The target was a JAB domain-containing protein.

Target sequence: MWLIKKNTLQMIMEASKDSYPKEFGALLRAEGNIIYEIALVPGTIQSERYTLFYMYNKPIDFSIVGSVHSHPSGVTLPSDEDLHMFSMTGSVHIIVGYPFNLENYSAYDRSGNRIQVDIL

Starting nanobody, numbered sequentially along the chain: EVQLVESGGGVVQPGGSLRLSCAASGFTIGDYAMSWVRQAPGKGPEWVSSITAYRGNTLYADSVKGRFTISRDNSKNTLYLQMNSLRPEDTALYYCAKESGHSIRDFDYSSQGTLVTVSS

Every structure and outcome here reflects how a prediction model saw the interface, and none was measured at the bench.

Round 1 combined D31Y, A53W and R105W, one in each of the nanobody's binding loops (CDRs). The backbones of D31 and A53 had hydrogen-bonded to target K6 and I119, respectively, while R105 only grazed target K5. The variant was inferior to the starting design by the score. It could not be placed reliably, perhaps because of the added aromatic bulk, and the start remained the current lead.

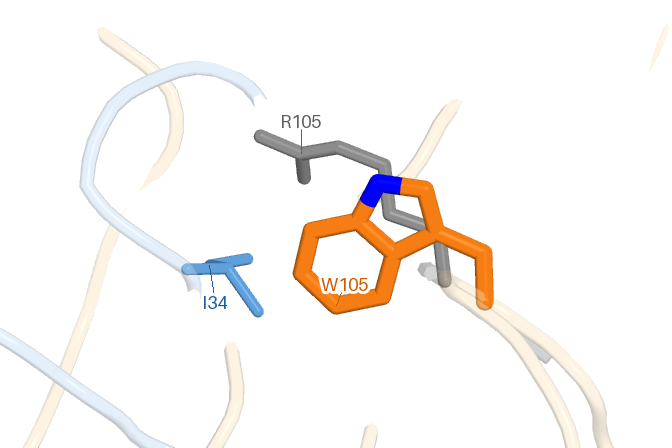
R105W near target I34, with the old side chain gray, the new one orange and target residues blue. Throughout, dashed lines are the polar contacts of just the one model drawn; a bond that most other predictions lack is treated as absent in the text.

Round 2 paired R55G in CDR2 with G101E in CDR3. R55 had formed a salt bridge with target D118 and a hydrogen bond to the target's V117 backbone, while G101 bonded backbone to backbone with target N7. By the score, the pair was inferior. No dependable complex emerged, and losing the arginine's contacts was a plausible cause.

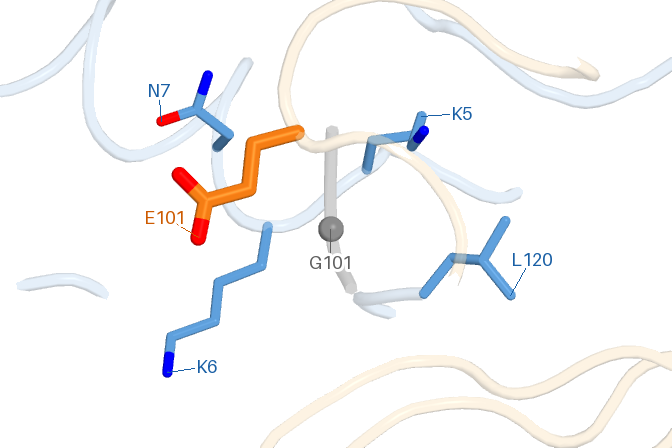
G101E beside target K5, K6, N7 and L120.

Round 3 tested Y54N alone, replacing a CDR2 tyrosine that lay against target K6, L102 and I119 and hydrogen-bonded to that lysine. The substitution proved inferior by the score. The binder's position became uncertain, suggesting that a small amide could not cover the largely nonpolar patch under the ring.

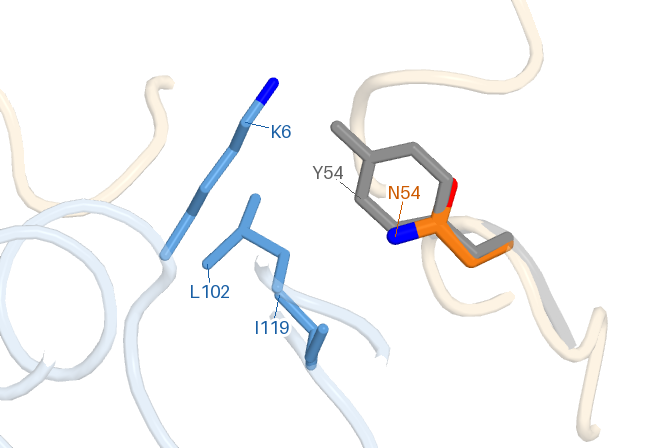
Y54N laid onto the earlier pose, with target K6, L102 and I119.

In round 4, A33V, Y54L and R55M came together. A33 had touched target L120, Y54 had covered target K6, L102 and I119, and R55 had held target V117 and D118. The result was inferior by the score, with no trustworthy placement. Losing the ring, losing the charge or crowding position 33 could each have contributed.

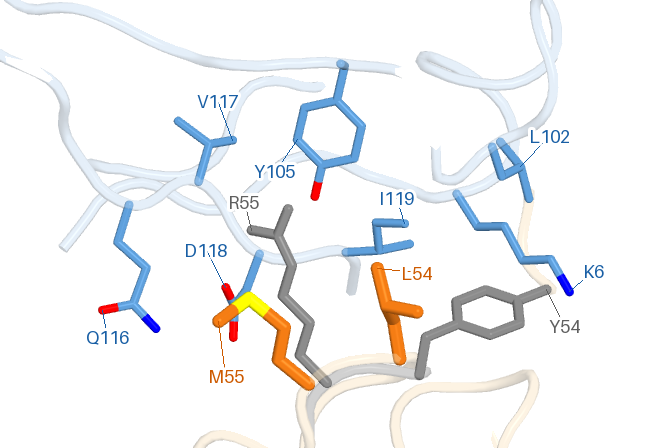
R55M and Y54L superimposed on the earlier pose, near target K6, L102, D118 and I119.

Round 5 introduced Y32F and T52F. Y32 in CDR1 had rested against target K6, and T52 in CDR2 had touched and hydrogen-bonded to target D118. The score put this variant in an inferior position to the current lead. Its interface was unresolved, possibly because phenylalanine at 52 offered the aspartate bulk in place of a hydroxyl.

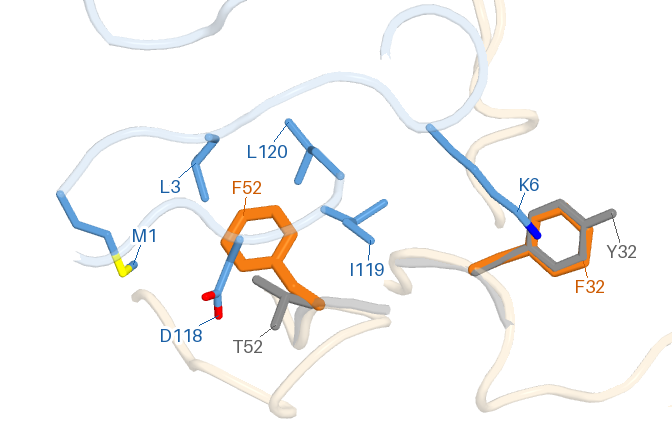
T52F and Y32F laid onto the earlier pose, near target L3, K6 and D118.

Round 6 made D31L, E99D and H102L. The D31 backbone had bonded to target K6; in CDR3, E99 had formed a salt bridge with target K5, and H102 a hydrogen bond with target N7. This set was inferior by the score. The model settled on no clear arrangement. A shorter acid at 99 might have missed the lysine, but that substitution was not isolated.

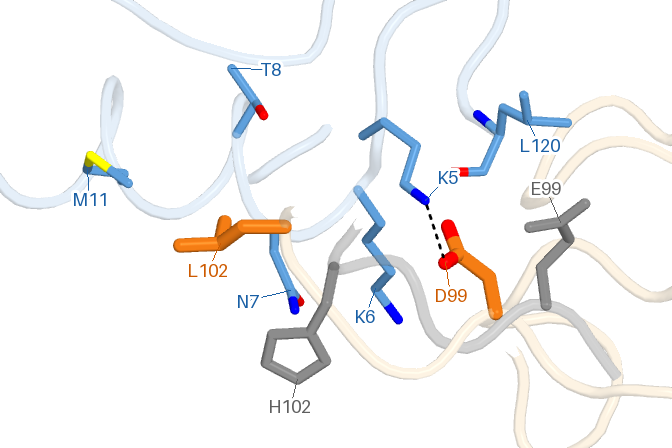
H102L and E99D with target K5, N7, M11 and L120.

Round 7 brought N57F, G101E and S103Y. N57 in CDR2 had touched and hydrogen-bonded to target D118, while G101 and S103 used their backbones to reach target N7 and K5. The variant was about level by the score and was not kept. F57 lost the hydrogen bond but lay against target M1, Q116 and D118. Both backbone bonds survived, probably because they depended little on side chains. Binder S100 gained a backbone bond to target K5, and E99 lost contact with target L120.

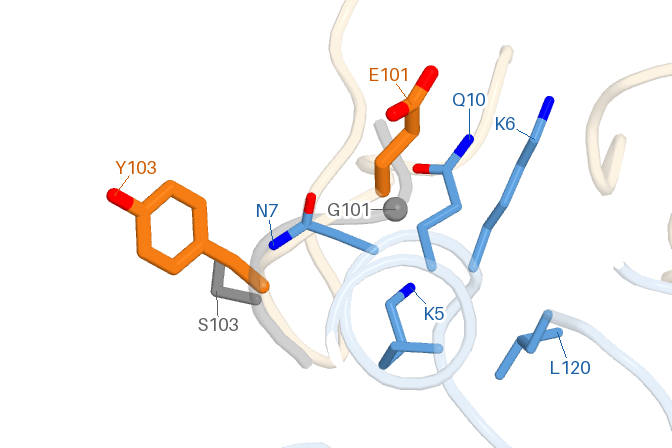
G101E and S103Y beside target K5, K6, N7 and Q10.

Round 8 made only T52A, removing the hydroxyl from a residue that had hydrogen-bonded to target D118. Alanine was inferior by the score. The complex could not be modelled with confidence. Since this substitution added no bulk, the threonine's own bond and fit seemed to matter.

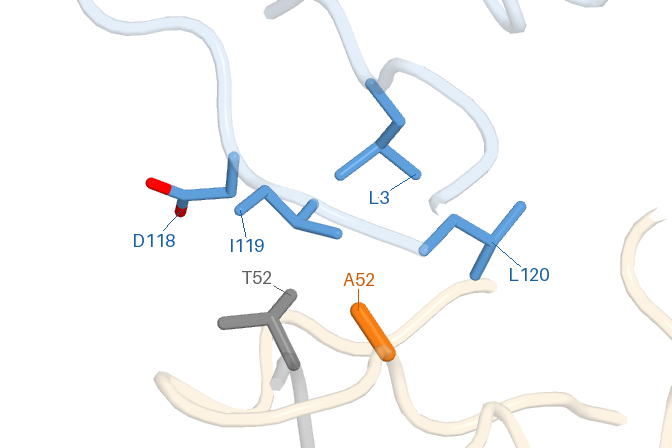
T52A among target L3, D118, I119 and L120.

Round 9 combined T52Y, N57R and E99V. T52 and N57 had both hydrogen-bonded to target D118, and E99 had paired with target K5. An inferior design resulted, by the score. Its placement was unreliable, as might follow from disturbing two polar anchors at once.

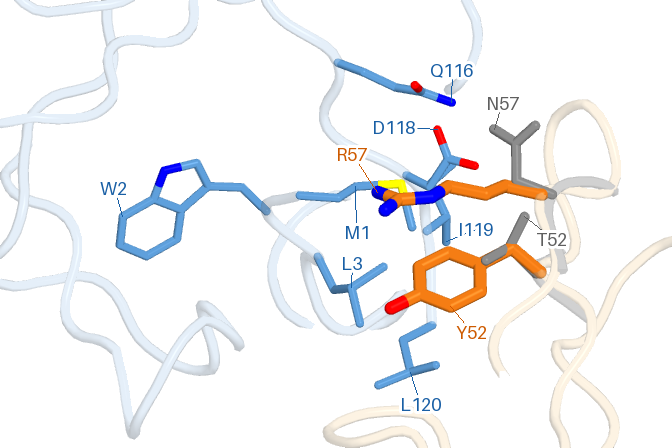
T52Y and N57R overlaid on the earlier pose, near target M1, L3, Q116 and D118.

Round 10 tried S100F and R105K, at CDR3 residues that had only brushed target N7 and K5, respectively. The pair came out inferior by the score and gave no convincing complex. Such faint original contacts did not explain the loss.

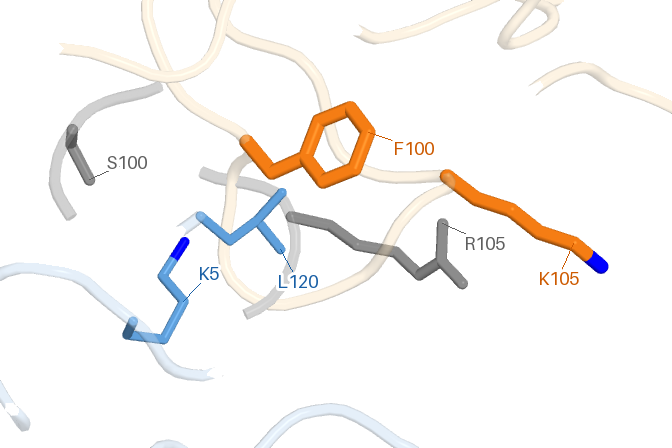
S100F and R105K laid onto the earlier pose, with target K5 and L120.

Round 11 tested Y32E, at the CDR1 tyrosine that had leaned against target K6. It was far superior by the score and became the current lead. E32 formed a salt bridge with that lysine, so matching its charge was the likely benefit. The binder also gained backbone hydrogen bonds from S100 to target K5 and from G101 to target K6, suggesting a better-seated CDR3, although E99 no longer touched target L120.

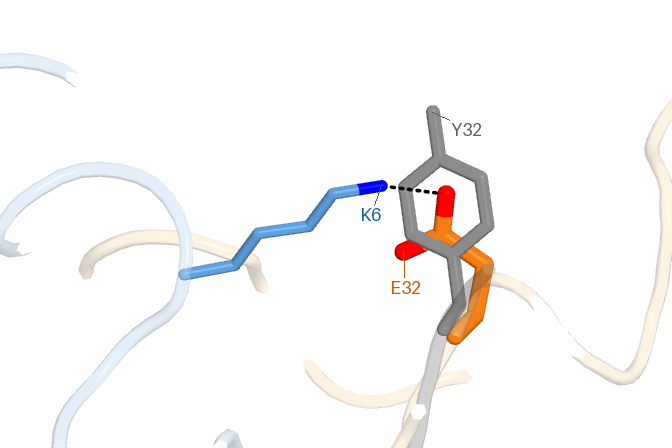
Y32E next to target K6.

Round 12 added A33W and A53Y. A33 had contacted target L120, and A53 had sat against target I119, their backbones hydrogen-bonded. By the score, this variant was far inferior. No credible docking remained; probably one or both rings lacked room where the chains approached so closely.

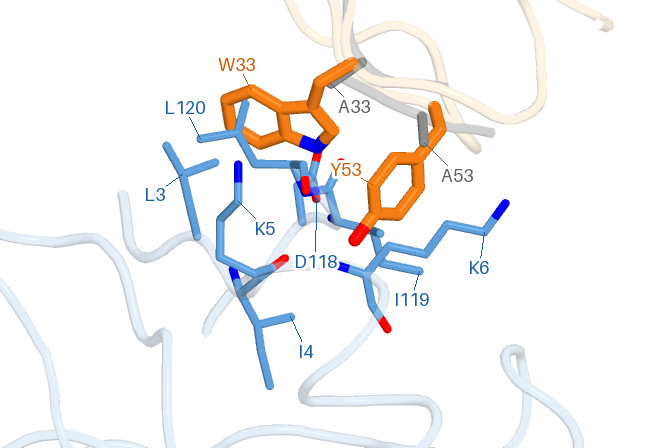
A53Y and A33W superimposed on the earlier pose, near target K5, K6, I119 and L120.

Round 13 reversed a CDR1 charge with D31K, at a residue whose backbone had bonded to target K6. The score was essentially unchanged, and the current lead stayed. K31 kept the bond, consistent with a contact that needed no particular charge. Binder Y54 lost its contacts with target K6 at no evident cost.

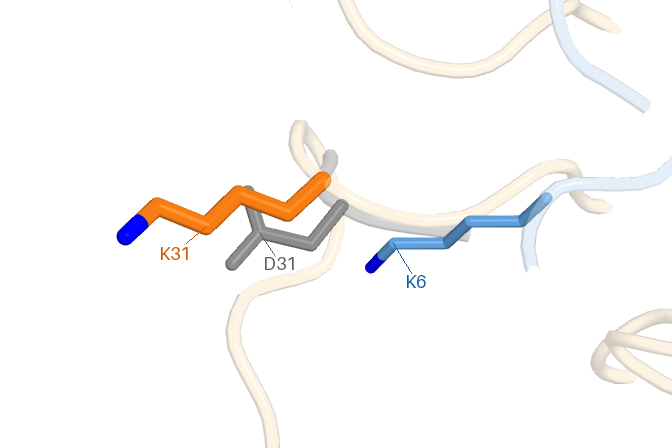
D31K next to target K6.

Round 14 grouped D31K with G101E and H102R. Backbone bonds had linked D31 to target K6 and G101 to target K6 and N7, while H102 rested against that asparagine. The combination was superior by the score, and all three were carried forward. Those contacts persisted, E101 additionally pressed against target K6, and Y54 lost its hydrogen bond to the same lysine. The added packing may have helped, but no substitution could be credited alone.

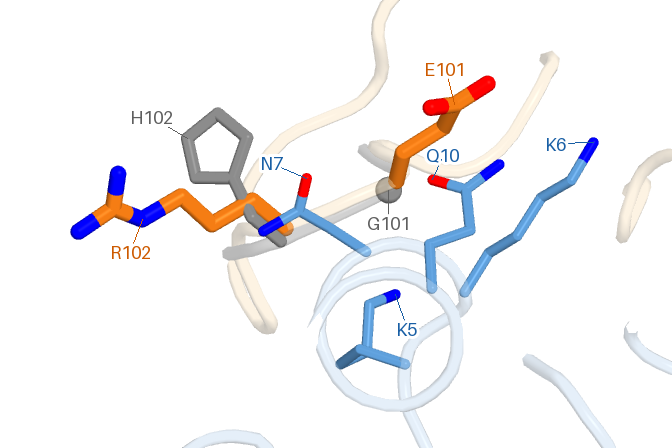
G101E and H102R beside target K5, K6, N7 and Q10.

Round 15 made E101L and R105N. E101 had touched target K6 and bonded to the backbone there and at N7, while R105 in the current lead formed a salt bridge with target E31. The outcome was far inferior by the score. The binder had no well-defined position, which could have reflected the missing salt bridge, a hydrophobic leucine in polar surroundings, or both.

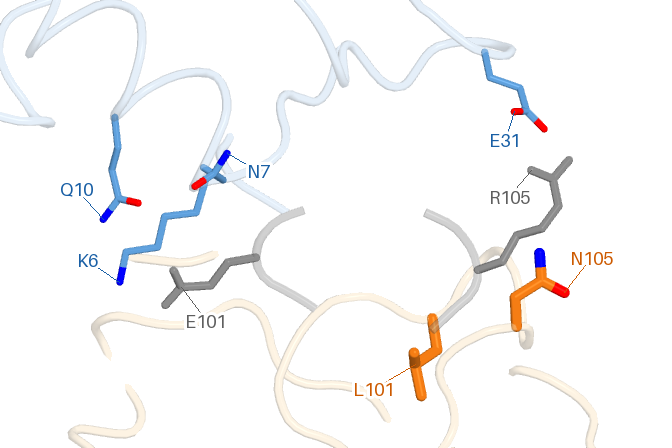
E101L and R105N overlaid on the earlier pose, with target K6, N7, Q10 and E31.

Round 16 paired G30R with E101S. G30 in CDR1 had made no consistent contact, whereas E101 lay along target K6 and N7. Superior by the score, this variant became the current lead. R30 formed a salt bridge with target E103, which binder Y54 now also touched, and S101 preserved the glutamate's contacts. The new charge pair was a plausible explanation, though the two substitutions were not tested apart.

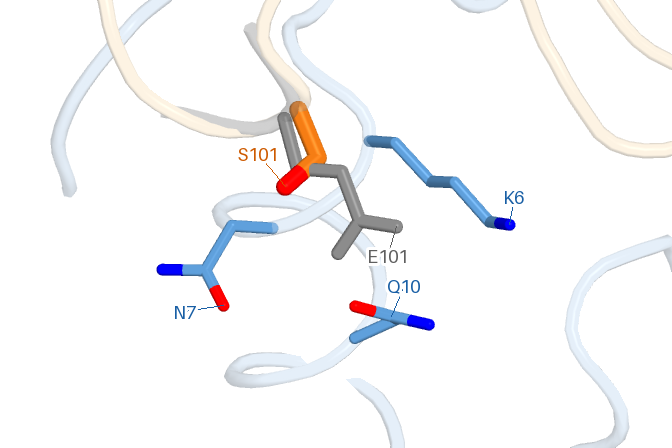
E101S with target K6, N7 and Q10.

Round 17 introduced R55W and S101W. R55 had lain against target Y105 besides bonding to target V117 and D118, and S101 had run along target K6 and N7. The double substitution was far inferior by the score. The prediction left the interface undetermined. Tryptophan could not replace the arginine's salt bridge, and it may also have crowded position 101.

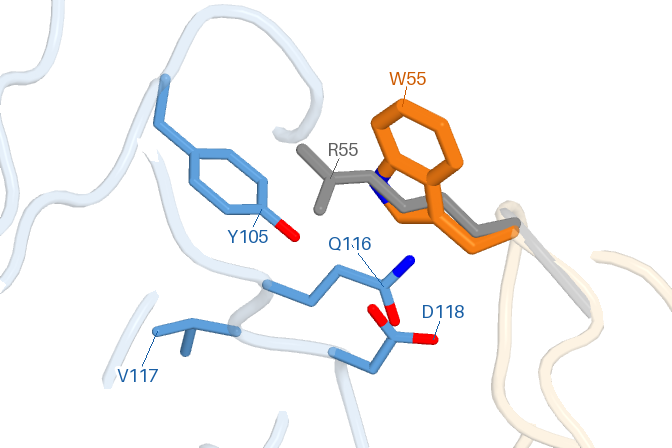
R55W laid onto the earlier pose, with target Y105, Q116, V117 and D118.

Round 18 combined Y54K and S101G. Y54 had covered target L102, E103 and I119, and S101 had contacted target K6 and N7. Against the current lead, the score marked this design as far inferior. It could not be positioned with any certainty. Because earlier leads had tolerated glycine at 101, suspicion fell mainly on losing the tyrosine.

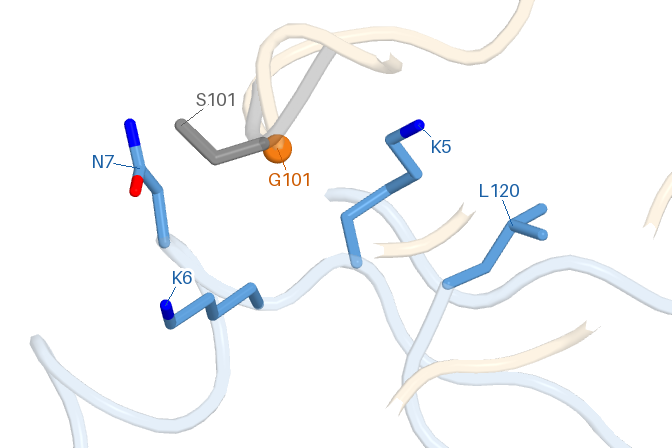
S101G near target K5, K6, N7 and L120.

The best design overall came from round 16 and carried G30R, D31K, Y32E, G101S and H102R. It was far superior to the start by the score, with a moderately confident predicted interface.

Final sequence: EVQLVESGGGVVQPGGSLRLSCAASGFTIRKEAMSWVRQAPGKGPEWVSSITAYRGNTLYADSVKGRFTISRDNSKNTLYLQMNSLRPEDTALYYCAKESSRSIRDFDYSSQGTLVTVSS

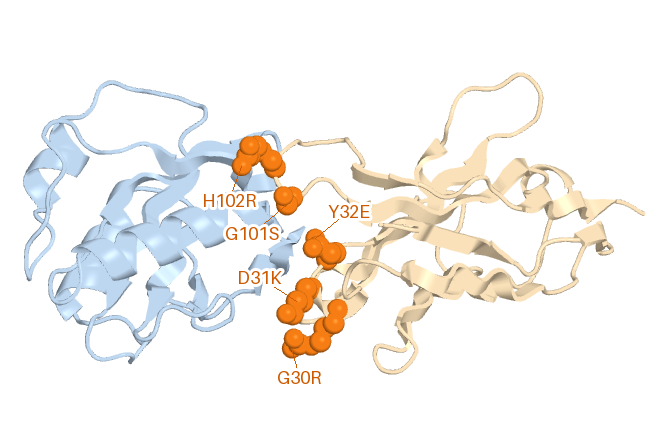
The final complex, with the target pale blue, the binder pale orange and side chains that differ from the start as orange spheres.

The predictions favored a binder that matched this target's charges locally. The clearest evidence was for glutamate at binder position 32, facing target K6. The best design also paired E99 with target K5, and R30, R55 and R105 with target E103, D118 and E31, respectively, although none of those positions was changed alone.

Along the target's C-terminal strand, the predictions favored threonine at binder 52 for target D118, tyrosine at 54 over target L102 and I119, and small residues at 33 and 53. CDR3 held target K5 through N7 largely by backbone hydrogen bonds, with glycine, glutamate and serine all accommodated at 101. Binder position 31 likewise worked through its backbone and accepted either charge. Binder I104, never varied, supplied a nonpolar contact with target E31, I34 and Y36.

The predictions disfavored replacing binder T52 or Y54, as well as combinations that removed R55, E99 or R105, enlarged the alanines at 33 and 53, or put large hydrophobic side chains at 100 or 101.